Designing a nanobody against FlbT

Our target was the flagellar biosynthesis repressor FlbT from Alphaproteobacteria, with this sequence: MGLKFRLKPGERLAINGAVVRNPADRVLEIEVMNSAALLHEKDVMQPEQADNFMRRIYLYVQLMLLEPENRLAHGEAFEKMHALARHEAEMKSDGPSLALYEAVADLVRREDYFPALRQIQAVIGRPGFSRPPEN

The starting nanobody, numbered sequentially along its chain, was: QVQLQESGGGLVQSGGSLRLSCAASRNISSMISMGWYRQAPGNQRELVASILIFGPTLYVDSVKGRFTISRDIAENTVYLQMNSLNPEDTAVYYCKGLLLPGIIRQSYWGKGTQVTVSS

Predicted complex (target, then binder):
């Protein structure tokens, strides 16, 4: 059905590529009544933050949400990066990362992009609590 | 604001080669992607090749094996090496760059360079 979002004053949300901002001085509740590609600004990873394979996978998955017109190209880039990430985890005998990468790939194949990002966030946290370069 | 300027287009015989350049006014190392698109008369603009941040390259099937996209970060330039050209490659070629400042996507386009392949 719908997703409910709370936007603090000044917070921004991407909806199918459009960006909306709460201009009020109080929290707004927004309910999205149908399927949409949604990303809160605190969930956006900037390129400068993507300094390992897990974060680079995050960045490519978020691009499938933020630039759906090039989703196939981003999907190809994701698969290449995913293979490298799996190989590194295998060489390190890192079972938890291997399990995470498999769960993320399954979700991406089902086009469940935000749930895939949430899986990665369980390990790295939300990117928006890092210092974004333009904000 | 990013300005993109293409060069290297021209007239070439079928089977020939051209190298297109796209010079950027800002550091390209932070671009999410840079790519080449083309538009023939009467057609929509279509992707030709793209290079994404961290290196992956992508090509439309019709140019695989003939075209190579690359970049030189020190020169802030993206290249398209076009080999084995045929008349169907005739088009205006455009450079595109994509940035993600904060949550807002920003795309920048060059003005285009004409490539004409004669039989």
């Amino acid at each position: 059905m719908g997703l409910k979002f709370r936007l603090k004053p000044g917070e921004r949300l991407a909806i199918n590529g459009a960006v909306v901002r709460n201009p009020a001085d109080r929290v707004l509740e927004i309910e999205v009544m149908n399927s949409a590609a949604l990303l809160h600004e605190k969930d956006v990873m900037q390129p400068e933050q993507a300094d390992n394979f897990m974060r680079r996978i995050y960045l490519y998955v978020q691009l499938m949400l933020l630039e759906p017109e090039n989703r196939l190209a981003h999907g190809e880039a994701f698969e290449k990066m995913h293979a490298l990430a799996r190989h590194e985890a295998e060489m390190k005998s890192d079972g938890p990362s291997l399990a995470l990468y498999e769960a993320v790939a399954d979700l991406v194949r089902r086009e469940d992009y935000f749930p895939a990002l949430r899986q990665i966030q369980a390990v790295i946290g939300r990117p928006g609590f890092s210092r974004p370069p333009e904000n | 604001q990013v300005q993109l300027q293409e060069s290297g287009g021209g007239l070439v015989q079928s089977g020939g080669s051209l190298r297109l350049s796209c010079a950027a006014s800002r550091n390209i190392s932070s671009m999410i992607s840079m790519g080449w698109y083309r538009q023939a008369p009467g057609n929509q603009r279509e992707l030709v090749a793209s290079i994404l941040i961290f290196g992956p390259t992508l090509y439309v099937d019709s140019v695989k094996g003939r075209f190579t996209i690359s970049r030189d970060i020190a020169e802030n330039t993206v290249y398209l090496q076009m080999n084995s050209l045929n008349p169907e490659d005739t088009a205006v070629y455009y450079c595109k760059g994509l940035l993600l400042p904060g949550i807002i996507r920003q795309s920048y386009w060059g003005k285009g360079t004409q490539v004409t392949v004669s039989s």

All structures and binding effects here were model predictions, and experiments might tell a different story.

We began with S30G, K96P, L100R and G102I, which together were expected to reduce affinity greatly. In CDR3, K96 had formed a salt bridge with the target's E67, while L100 and G102 had made backbone hydrogen bonds to its Q46. The variant could not be placed reliably. Proline and a bulky replacement for glycine may have distorted the loop, but we could not single out a cause.

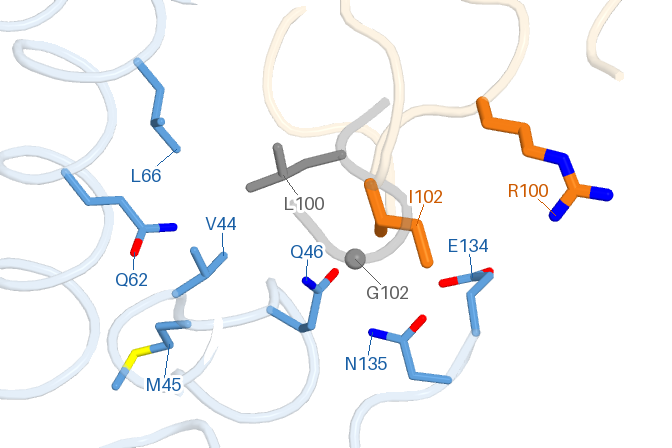
L100R and G102I are laid onto the earlier pose near target V44, Q46 and L66, with old side chains gray, new ones orange and target residues blue. Dashes in these pictures mark polar contacts in a single prediction; only those that persist from model to model count as bonds in the text.

Next came I32L, L52R, R105I and Q106N, and the predicted effect was negative. The nanobody's I32 had rested against target P47, L59 and L63, its L52 against Y60, and its R105 had paired with E69. With no dependable structure for the variant, a charge intruding beside Y60 was only one possible explanation.

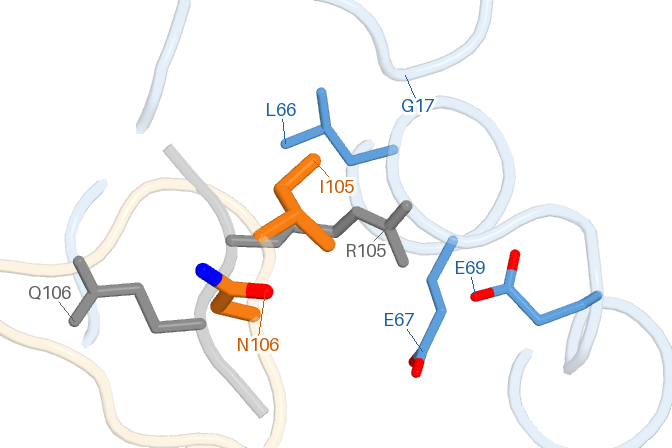
R105I and Q106N are overlaid on the earlier pose near target L66, E67 and E69.

The pair P56D and R105P was predicted to boost binding and became the working design. In CDR2, aspartate traded proline's packing on target Y60 and A77 for a hydrogen bond to Y60. In CDR3, P105 still touched target L66 but gave up arginine's hydrogen bond and salt bridge. Those interactions were evidently dispensable here, although we could not divide the credit between the mutations.

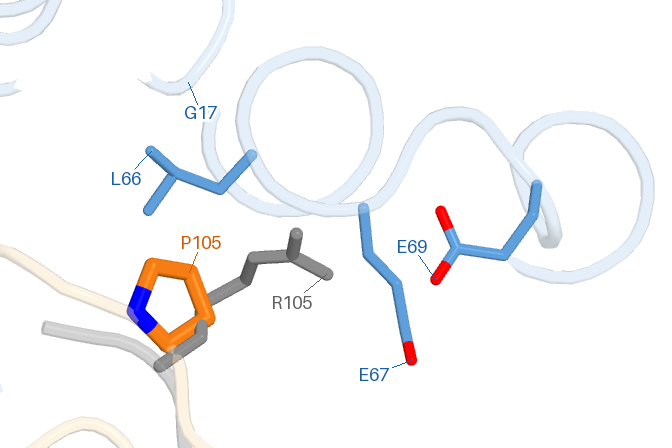
R105P is shown with target L66, E67 and E69.

I53P left predicted binding about the same, and we set it aside. Proline kept this CDR2 position against target P47 and also reached L59, which the neighboring F54 stopped touching. The hydrophobic contact seemed simply to have been redistributed.

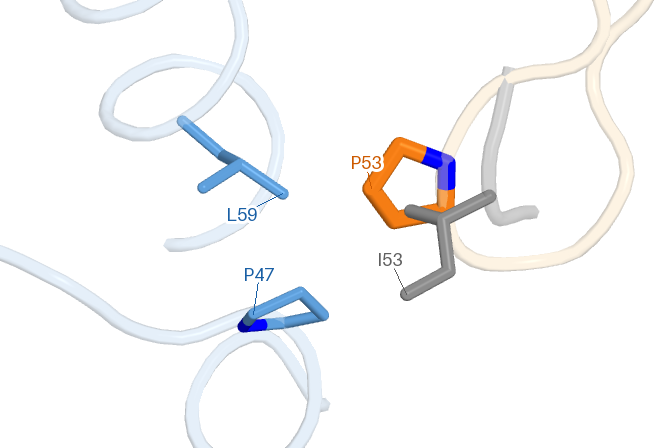
I53P is shown beside target P47 and L59.

K96T with P105I was also about level by the score, so the working design stood. Threonine lost the lysine's salt bridges to target E67 and E69, while I105 lay against both L66 and E67. Either those bridges contributed little or other changes compensated for them.

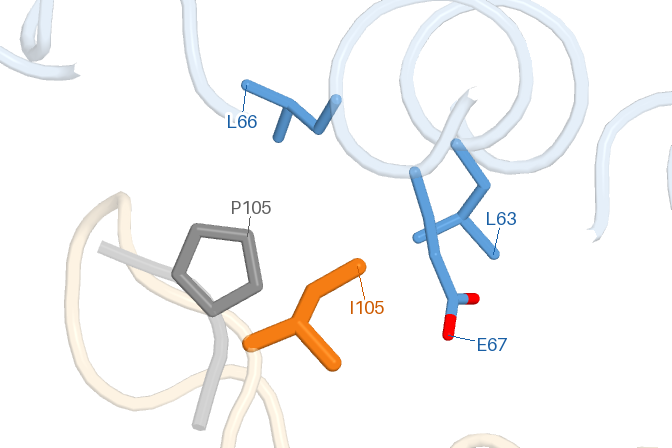
P105I is shown with target L63, L66 and E67.

Combining I32F, D56A, L98W and L100G was predicted to diminish binding sharply, and no trustworthy arrangement emerged. Large rings replaced side chains that had fitted against target P47, L63 and E67. Meanwhile, alanine removed the group bonded to target Y60, and glycine removed the leucine covering V44 and L66. Crowding and lost contacts were both plausible causes.

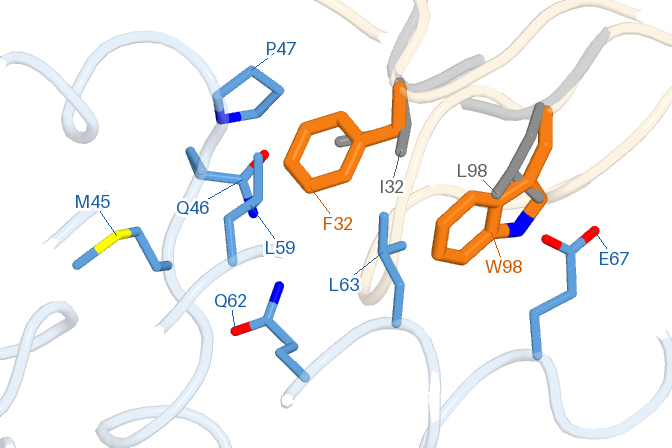
I32F and L98W are placed on the earlier pose near target P47, L63 and E67.

For I104K, the predicted effect was neutral, and the mutation was not kept. Lysine touched target V19 as isoleucine had, probably using the hydrocarbon part of its chain while leaving its charge in water.

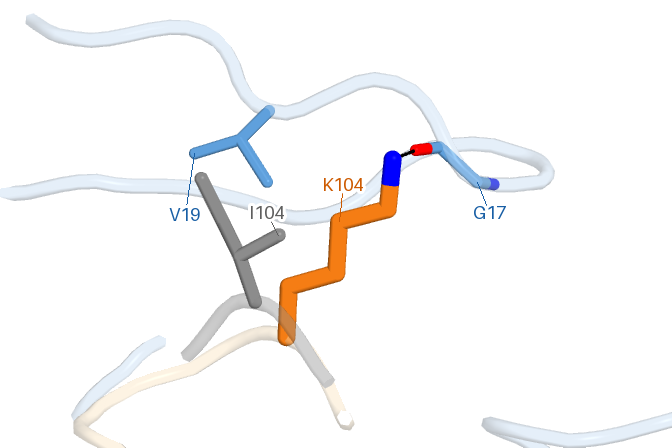
I104K is shown near target G17 and V19.

One position earlier, I103K was expected to reduce affinity severely. I103 had nestled among target R12, L13, A14, V19, E41 and V44, a largely greasy site built mostly from strands. The lysine variant had no reliable binding orientation, and burying a charge there was the likely problem. Because this mutation came alone, it showed how much more demanding this position was than its neighbor.

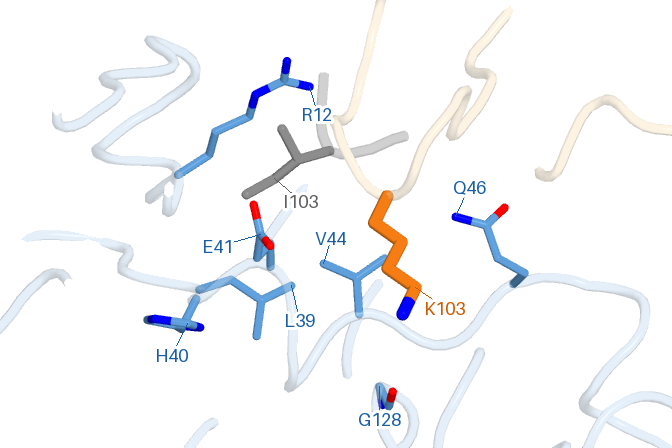
I103K is shown with target R12, L39, E41 and V44.

L100Y was inferior by the score. Leucine had touched target V44 and L66 and made a backbone hydrogen bond to Q46. Tyrosine reached L63 and kept L66 but lost the other interactions, and the nanobody's P105 came off L66. The larger ring apparently displaced the loop.

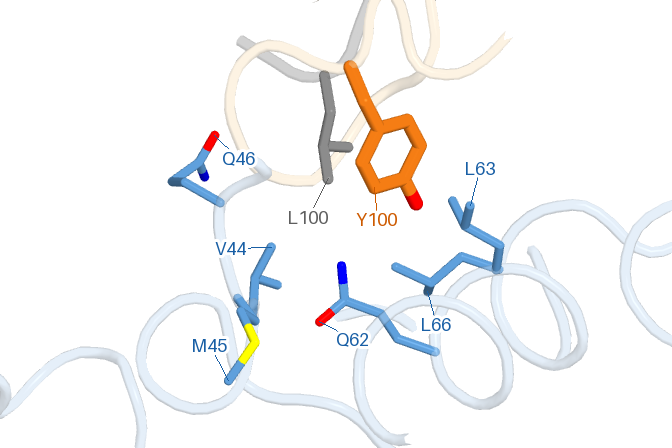
L100Y is shown among target V44, Q46, L63 and L66.

We then tried D56G, Y59F, I103T and I104G, with a strongly negative predicted effect. The complex could not be modelled with confidence. The nanobody's Y59 had made no lasting contact, but the other mutations removed the group bonded to target Y60 and shrank both isoleucines around V19. Given the previous result at 103, the small, polar threonine was a reasonable suspect.

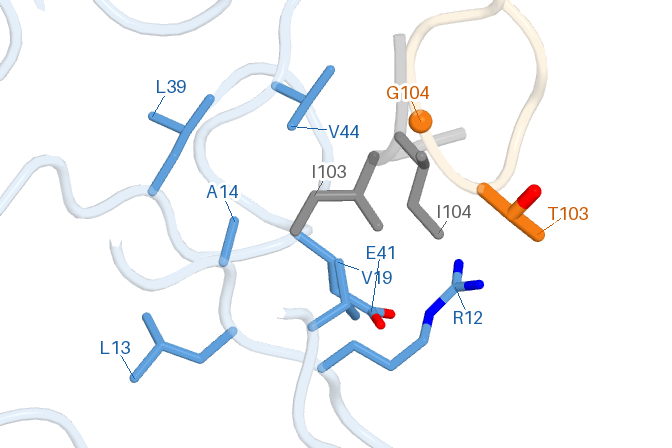
I103T and I104G are overlaid on the earlier pose near target L13, A14, V19 and V44.

D56S with Q106E was expected to leave affinity roughly unchanged, and neither was adopted. Serine lost the hydrogen bond to target Y60 and only grazed K80, while the nanobody's position 106 stayed clear of the target. That hydrogen bond therefore did not appear essential.

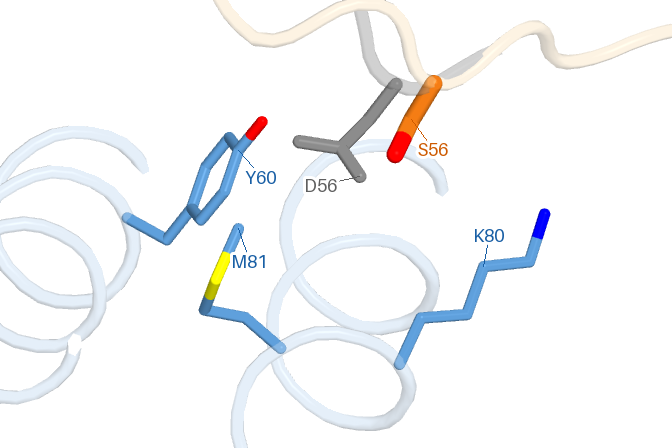
D56S is shown with target Y60, K80 and M81.

L98K was expected to enhance affinity, and it joined the working design. Leucine in CDR3 had merely leaned on target E67. Lysine preserved that contact and added salt bridges to E67 and E69, although K96 surrendered its own bridge to E67. A long, positive side chain seemed well suited to this acidic patch. In CDR2, I53 also picked up target L59 and Y60.

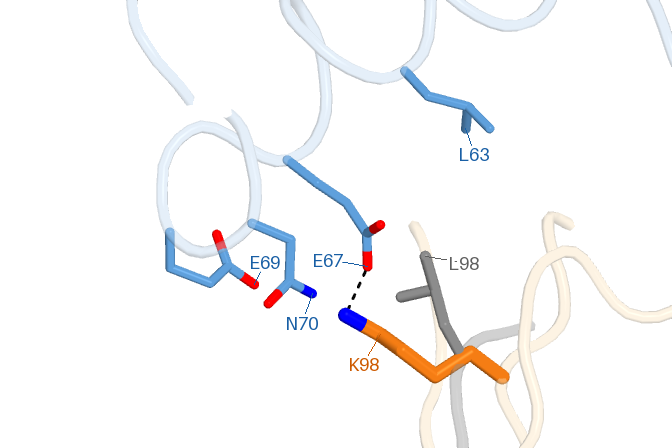
L98K is shown beside target L63, E67, E69 and N70.

D56L was far inferior by the score. In the working design, D56 now lay against target A77 and formed a salt bridge with K80. With leucine, the nanobody shifted, putting this residue on target V44 and Q46, where L100 lost its hold. Since serine had been tolerated, losing the charge seemed an incomplete explanation. A large hydrophobic side chain may have favored a different, poorer placement.

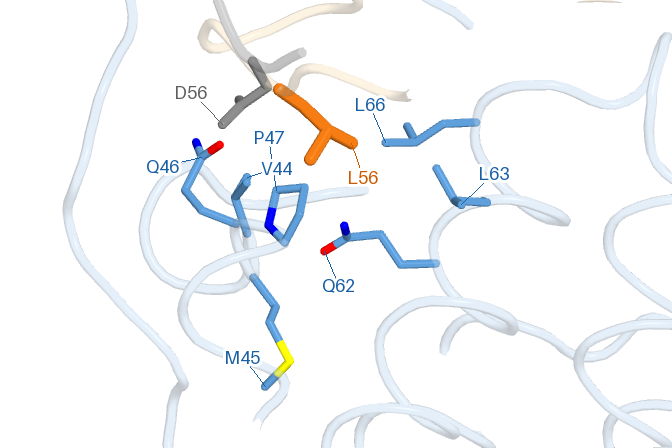
D56L is shown near target V44, Q46 and P47, with the old binder laid onto the new pose.

P101R was predicted to boost binding and was carried forward. The CDR3 proline had made no persistent contact, and arginine only brushed target R12. The adjacent L100 actually lost its interactions with target V44, Q46 and L66, touching P47 instead. The contacts did not explain this gain.

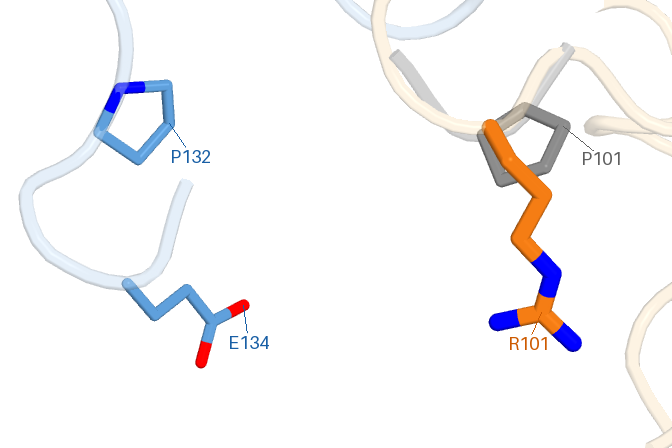
P101R is shown near target P132 and E134.

Together, S30Q, L52F, I103L and I104V were predicted to diminish binding. Q30 lost serine's contact with target E48, and F52 sat on N70, A73 and H74 instead of Y60. L103 still filled the isoleucine's site, but V104 scarcely reached V19. The bridge from D56 to target K80 and the hydrogen bond from G102 to Q46 also vanished, suggesting that the cost was spread across the loops.

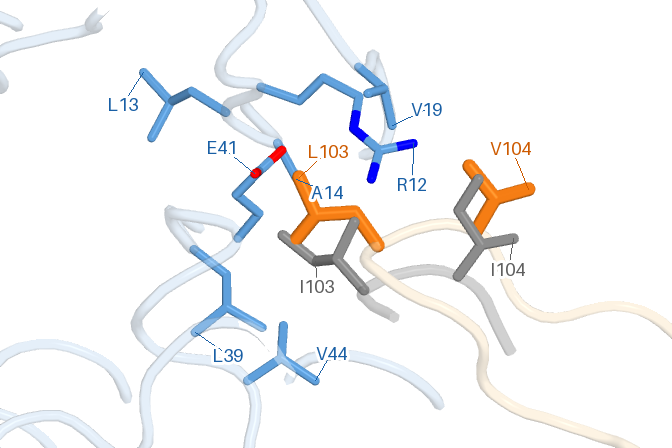
I103L and I104V are shown with target L13, A14, V19 and L39.

M31F and S33A made little difference to predicted binding, so the working design stayed as it was. Neither CDR1 position engaged the target consistently, before or after. Elsewhere, L52 left target Y60 and K98 lost its bridge to E69, at no evident net cost.

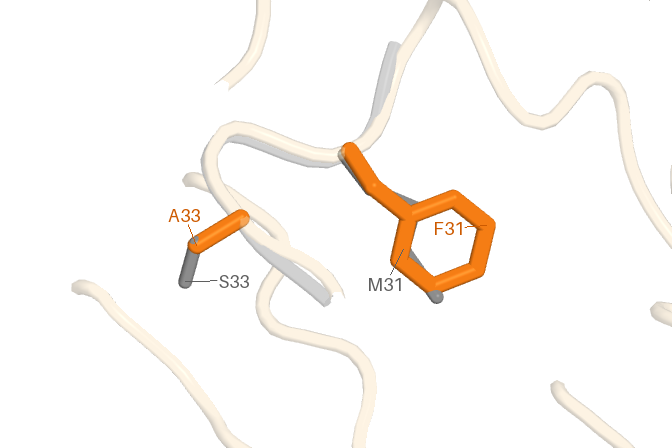
M31F and S33A are shown, with no target residue close enough to draw.

The set S30W, I32Q, L52S and L100T was expected to reduce affinity substantially, and it yielded no convincing complex. Polar residues replaced hydrophobic ones that had touched target L63, Y60 and P47, while tryptophan added bulk beside E48. Poorer coverage of the greasy surface was a likely contributor.

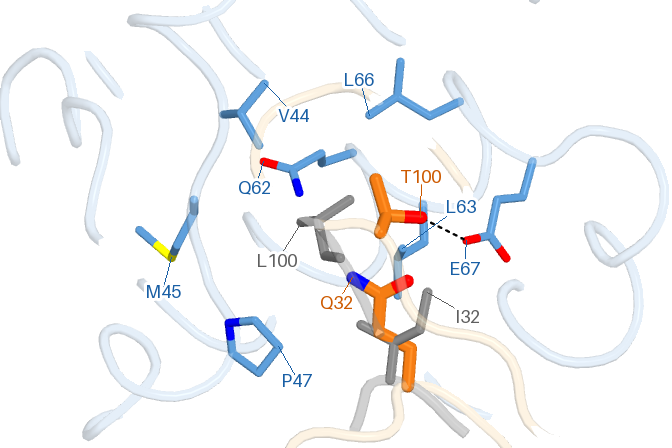
L100T and I32Q are shown near target V44, P47, L63 and L66.

The combination of M31F, S33A, I53P and Q106E was superior by the score and became the working design. F31 just reached target P47, P53 kept L59 and Y60 while releasing P47, and A33 and E106 made no stable contact. I32 returned to target P47 and L100 to Q46 and L66, although K98 lost E69 and G102 lost Q46. Each mutation had appeared in a neutral trial before, so the benefit probably depended on the combination or on the design receiving it.

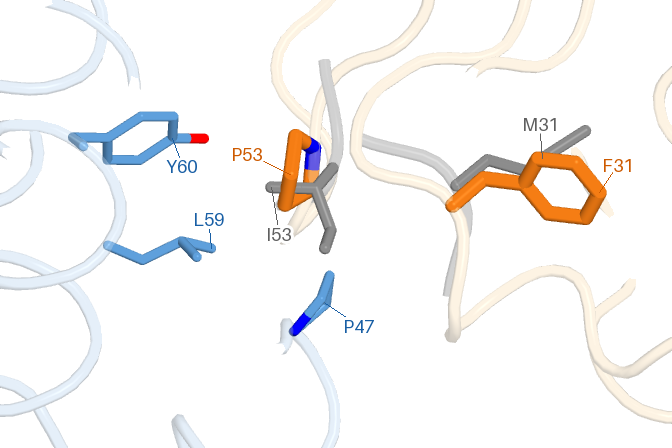
I53P and M31F are shown with target P47, L59 and Y60.

That design was the best overall. It carried M31F, S33A, I53P, P56D, L98K, P101R, R105P and Q106E, had a confidently modelled interface, and was far superior to the start in predicted binding. Its sequence was: QVQLQESGGGLVQSGGSLRLSCAASRNISSFIAMGWYRQAPGNQRELVASILPFGDTLYVDSVKGRFTISRDIAENTVYLQMNSLNPEDTAVYYCKGKLLRGIIPESYWGKGTQVTVSS

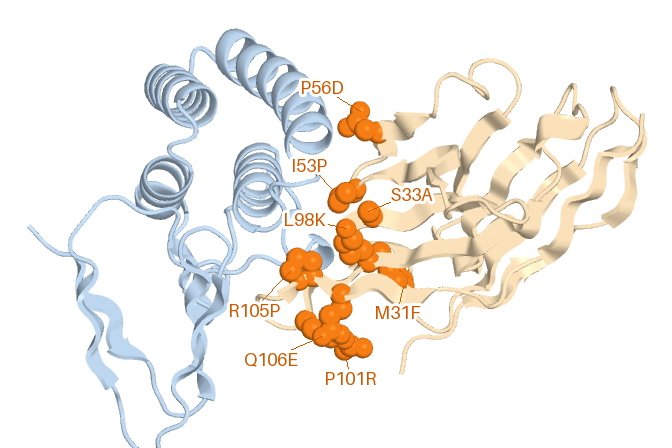
The final complex is shown with the target pale blue, the nanobody pale orange and side chains that differ from the start as orange spheres.

So what did this target want? The predictions favored hydrophobic coverage with charged partners alongside. In CDR3, that meant an aliphatic side chain like I103 in the site around target L13, A14, V19 and V44, and leucine at 100 against V44 and L66, with its backbone bonded to Q46. From the other loops, I32, P53 and F54 covered the helical surface around target P47, L59, Y60 and L63, with L52 and L58 beside H74 and A73. Lysine at 98 suited target E67, and a small polar residue at 56, such as aspartate, suited the region around K80. Arginine at 101 was favored for unclear reasons, while 104 and 105 were more forgiving.

The predictions argued most clearly against lysine at 103, leucine at 56 and tyrosine at 100. Less specifically, they disfavored replacing several hydrophobic contact residues at once with polar or very differently sized ones.